# A nanobody against a bacterial nucleotidyl transferase domain protein

Our target is a bacterial polymerase nucleotidyl transferase domain-containing protein.

Target sequence: MRRSKLQESILSMVEMKRIEALGRQIADRFRPERIILFGSYANGQPTEDSDVDLLVILPFEGYPFRVASAILSATNPDFAVDVLARTPEQIEQRLALGNDFIQEILEQGKVLHEATNAGMGK

Starting nanobody, numbered sequentially along the chain: QVQLQESGGGLVQAGGSLRLSCAASGSLSRFPSMGWYRQAPGKEREQVAGILGNVPLNYADSVKGRFTISRDNDTVYLQMNSLKPEDTAVYYCAAYGLDRRRPGTSEVYWGQGTQVTVSS

Every structure and effect we discuss comes from a prediction model, and real binding may differ.

## The edges of the site and the patch around target Phe30

Our first candidate changes the nanobody's Asn58 to Ser and Ser106 to His, which is predicted to impair binding. In the baseline, here the starting design, Asn58 in CDR2 hydrogen-bonds to the backbone of target Glu61. Ser106 in CDR3 bonds to target Glu89 through both backbone and side chain. The model cannot place this variant reliably, and either change could be responsible.

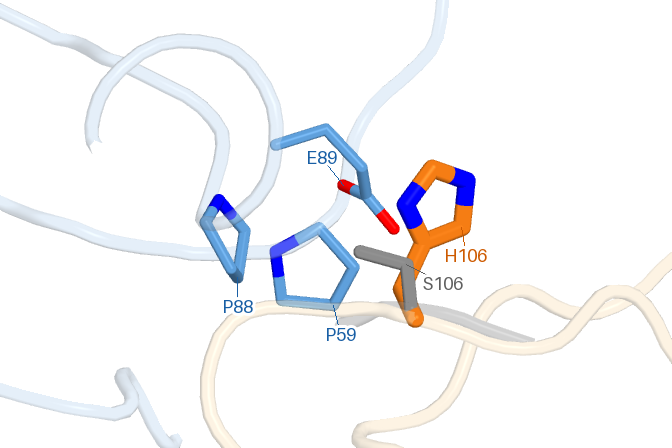
Ser106 to His is shown near target Pro59, Pro88 and Glu89, with the old side chain gray, the new one orange and the target blue. These views use one predicted model apiece and draw its polar contacts as dashes; the text counts only contacts that most of the models share.

Versus the baseline, Pro32 to Glu with Gly104 to Asn is predicted to bind far worse. Our Pro32, in CDR1, rests against target Phe30 and Arg31, while Gly104 in CDR3 only grazes the target. A carboxylate may be a poor neighbor for that aromatic ring, but we have no dependable complex to inspect.

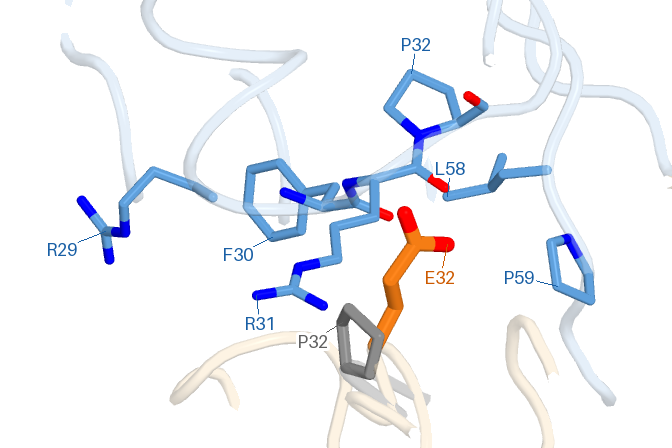
Pro32 to Glu is laid onto the earlier pose, near target Phe30 and Arg31.

With Pro32 to Trp and Ser106 to Lys applied, modelled binding is much reduced. On paper, tryptophan could stack with target Phe30 and lysine could pair with target Glu89. Yet both replace compact residues already in contact, and no convincing arrangement emerges.

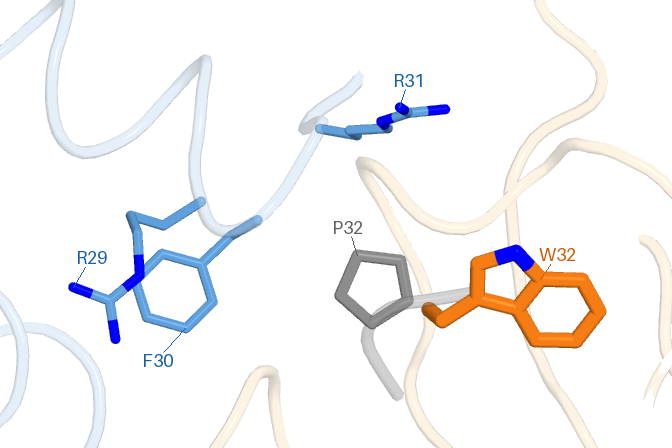
Pro32 to Trp is laid onto the earlier pose, beside target Arg29, Phe30 and Arg31.

Now take Pro32 to His on its own: predicted binding worsens sharply. The placement is again uncertain, and this time one change suffices. Proline offers a small nonpolar ring and restrains the backbone, so I infer that its fit against target Phe30, its shaping of CDR1, or both, matter.

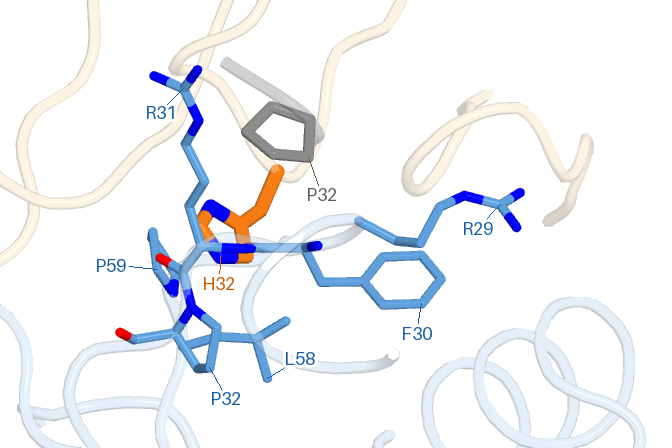
Pro32 to His is laid onto the earlier pose, near target Phe30 and Arg31.

For Leu52 to Val with Tyr96 to Pro, the computed result is a large loss relative to the baseline. Leu52 in CDR2 reaches target Phe30 and Val67, and Tyr96 in CDR3 lies against target Pro59 and Glu61. Valine has less reach, and proline may distort the base of the loop. Without a settled pose, both remain guesses.

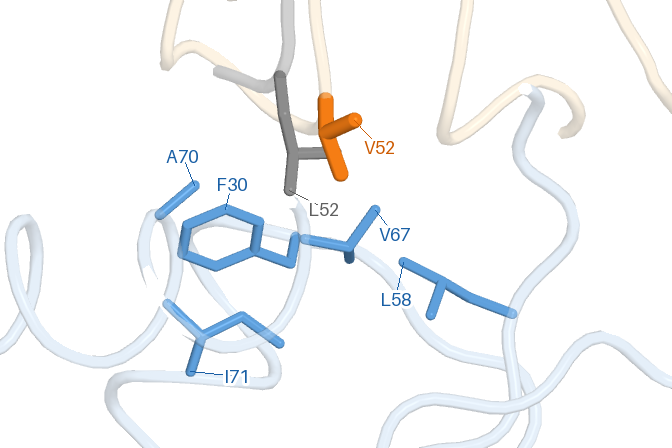
Leu52 to Val is shown with target Phe30, Leu58, Val67, Ala70 and Ile71.

Asn58 to Asp together with Leu98 to Ile is expected to weaken binding greatly. Aspartate gives up the amide that can donate a hydrogen bond to target Glu61's backbone. Isoleucine reshapes a CDR3 side chain that sits against target Glu33 and Pro59. The model finds no trustworthy fit, and we cannot divide the blame here.

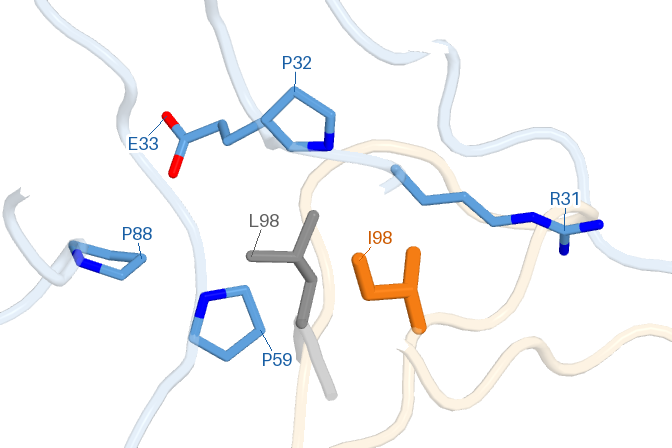
Leu98 to Ile is laid onto the earlier pose, near target Glu33 and Pro59.

Against the baseline, Arg30 to Ile with Pro32 to Ile is expected to bind much worse. Our Arg30 only brushes target Arg31, so its removal might ease charge repulsion, yet the complex becomes uncertain. The result is paired, but it suggests that being nonpolar may not be enough to replace the proline.

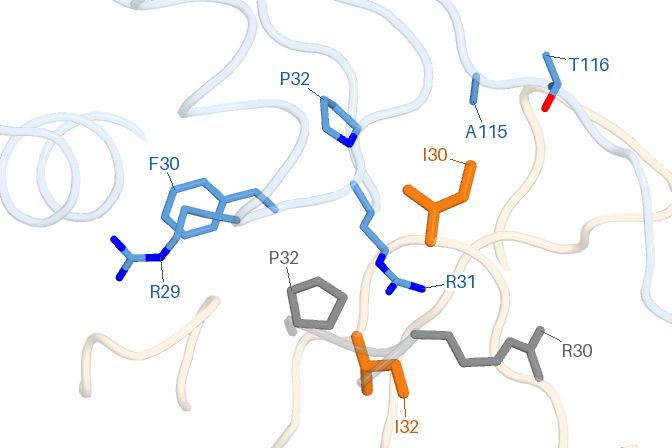
Arg30 to Ile and Pro32 to Ile are laid onto the earlier pose, near target Arg29, Phe30 and Arg31.

## The target's Pro59 loop and adjoining helix

With Leu57 to Ile and Asp99 to Ser applied, predicted binding is enhanced. In CDR2, leucine hardly meets target Arg66 and Val67, whereas isoleucine settles against both. Position 99 in CDR3 has no lasting contact either way. Our Ser33 gains contact with target Phe60 and our Gln47 with target Glu61, although Asn58 loses its hydrogen bond. A snugger fit against the helix is a plausible reason, but the changes come together. Both enter the new baseline.

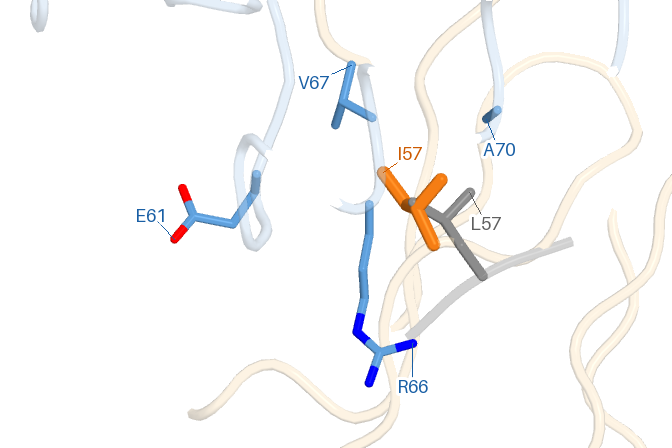
Leu57 to Ile is shown with target Glu61, Arg66, Val67 and Ala70.

Consider Leu98 to Ile by itself: modelled binding worsens. Both side chains touch target Glu33 and Pro59, so the contacts do not explain the loss. Perhaps branching nearer the backbone fits less well here.

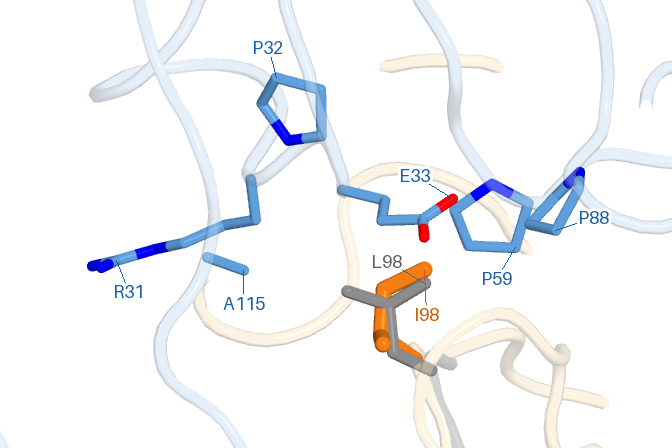
Leu98 to Ile is shown near target Glu33, Pro59 and Pro88.

For Asn58 to His with Tyr96 to Arg, the prediction is rough parity with the baseline. Arginine keeps the contact with target Pro59, adds Phe60 and forms a salt bridge with Glu61, to which our framework Tyr37 now hydrogen-bonds. However, position 58 loses its light touch on target Gly62 and Tyr63, and our Ile57 leaves target Val67. Gains and losses may cancel, and the baseline stays.

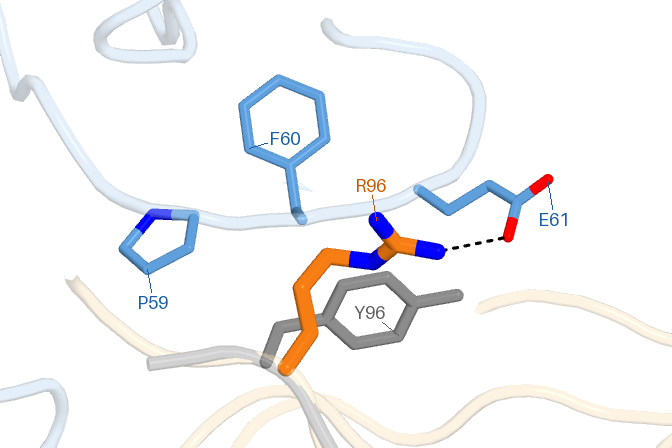
Tyr96 to Arg is shown with target Pro59, Phe60 and Glu61.

Tyr96 to Leu with Arg100 to Val is predicted to improve binding. Position 96 moves from target Pro59 and Glu61 to Phe60, a natural partner for leucine. Position 100 in CDR3 makes no persistent contact before or after. Our Tyr37 hydrogen-bonds to target Glu61 and our Asn58 settles against target Gly62, while Ser33 loses its contact with target Phe60. Neither change can claim sole credit, and we carry both forward.

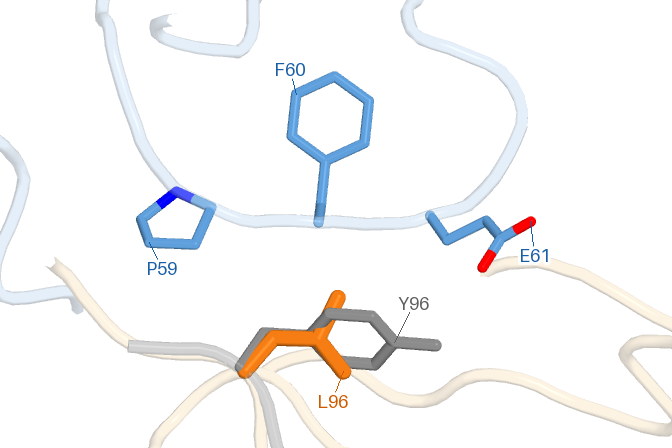
Tyr96 to Leu is shown with target Pro59, Phe60 and Glu61.

Compared with this baseline, Asn58 to Asp alone is predicted to bind far worse. Asparagine lies against target Gly62, and with aspartate the model cannot settle on a complex. The two are almost the same size, so I suspect the negative charge, close to target Glu61 and backbone carbonyls.

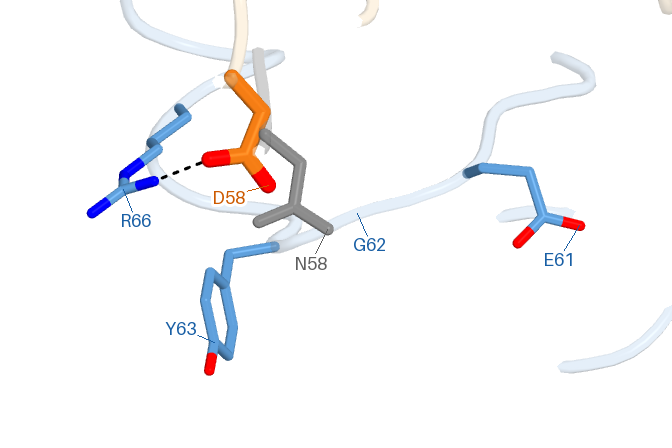
Asn58 to Asp is shown with target Glu61, Gly62, Tyr63 and Arg66.

## CDR3 and its neighbors across the site

With Ser106 to Tyr applied, binding is expected to be much weaker. Serine hydrogen-bonds to target Glu89, and although tyrosine also has a hydroxyl, it holds it much farther out. No reliable pose results. Histidine and lysine are larger too, so a need for a small side chain would fit every replacement.

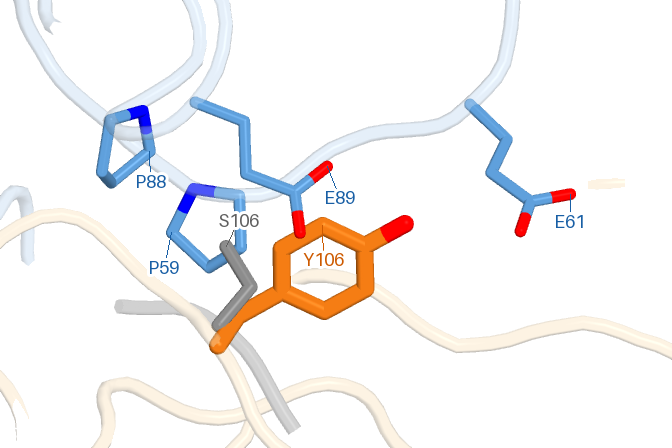
Ser106 to Tyr is shown with target Pro59, Glu61, Pro88 and Glu89.

Next comes Gly97 to Val: computed binding improves. This CDR3 position only skims target Pro59 in either form, but our neighboring Leu96 gains contact with target Glu61. The effect may be indirect, with valine restraining a backbone that glycine leaves flexible. Val97 joins the baseline.

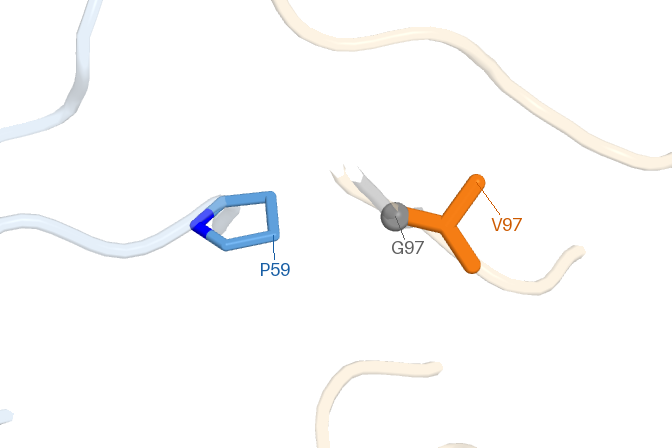
Gly97 to Val is shown beside target Pro59.

For Ile57 to Phe with Leu96 to Tyr, the expected result is a large loss. Isoleucine lies against target Gly62, Arg66 and Val67 and shares a backbone hydrogen bond with Tyr63. Phenylalanine keeps only Val67 and picks up Glu61. Tyrosine adds target Pro59 to leucine's Phe60 and Glu61.

Elsewhere, our Pro32 leaves target Phe30, Gln47 stops pressing against target Glu61, and Ser33 trades a hydrogen bond to target Pro59's backbone for contact with Phe60. Our Asn58 gains a bond to target Arg66, but our Arg30 nears the like-charged target Arg31. Together, the bulky rings appear to shift the whole interface.

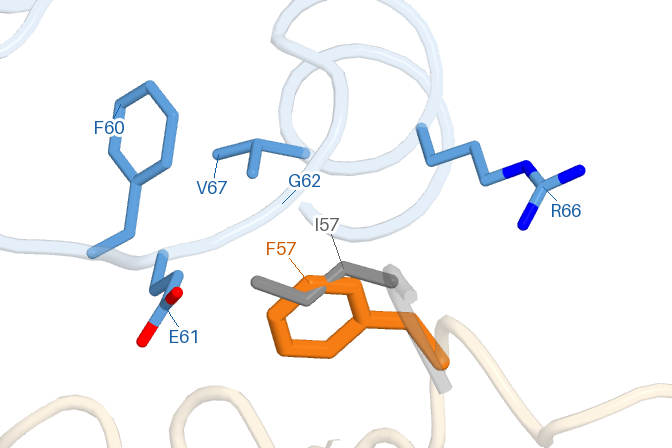
Ile57 to Phe is shown with target Phe60, Glu61, Gly62, Arg66 and Val67.

Ser33 to Tyr with Leu96 to Gln is predicted to impair binding severely. Ser33 in CDR1 hydrogen-bonds to the backbone of target Pro59, where tyrosine may be too large. Glutamine puts a polar group where leucine meets target Phe60 and Glu61. The pose is too uncertain to tell which matters.

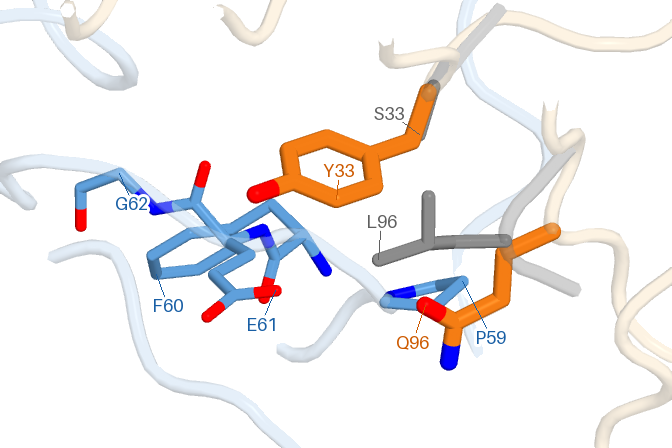
Ser33 to Tyr and Leu96 to Gln are laid onto the earlier pose, near target Pro59, Phe60, Glu61 and Gly62.

## The whole interface

Our best design carries Leu57 to Ile, Tyr96 to Leu, Gly97 to Val, Asp99 to Ser and Arg100 to Val. It is predicted to bind far better than the start, with a confidently modelled interface.

Final nanobody: QVQLQESGGGLVQAGGSLRLSCAASGSLSRFPSMGWYRQAPGKEREQVAGILGNVPINYADSVKGRFTISRDNDTVYLQMNSLKPEDTAVYYCAALVLSVRRPGTSEVYWGQGTQVTVSS

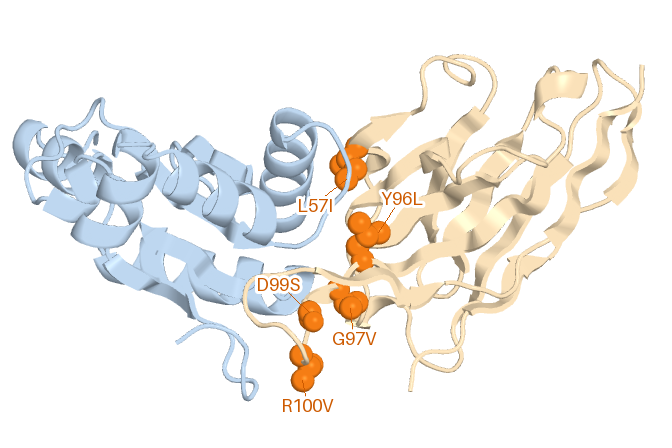
The final complex shows the target in pale blue, the nanobody in pale orange and the changed side chains as orange spheres.

So what does this target want? The predictions favor compact nonpolar side chains on the binder: Pro32 against target Phe30, and Leu52, Val55 and Ile57 along the target's Arg66 to Ala70 helix. In CDR3 they favor Leu96 against target Phe60, valine over glycine at 97, and leucine over isoleucine at 98, beside target Glu33 and Pro59.

Around these, they favor neutral polar residues: Ser33 bonding to target Pro59's backbone, framework Tyr37 and Gln47 to target Glu61, and Ser106 to target Glu89, with Asn58 against target Gly62.

They disfavor replacing the binder's Pro32, putting aspartate at 58 or enlarging 106. On the weaker evidence of paired changes, they also argue against aromatic bulk at 33 and 57.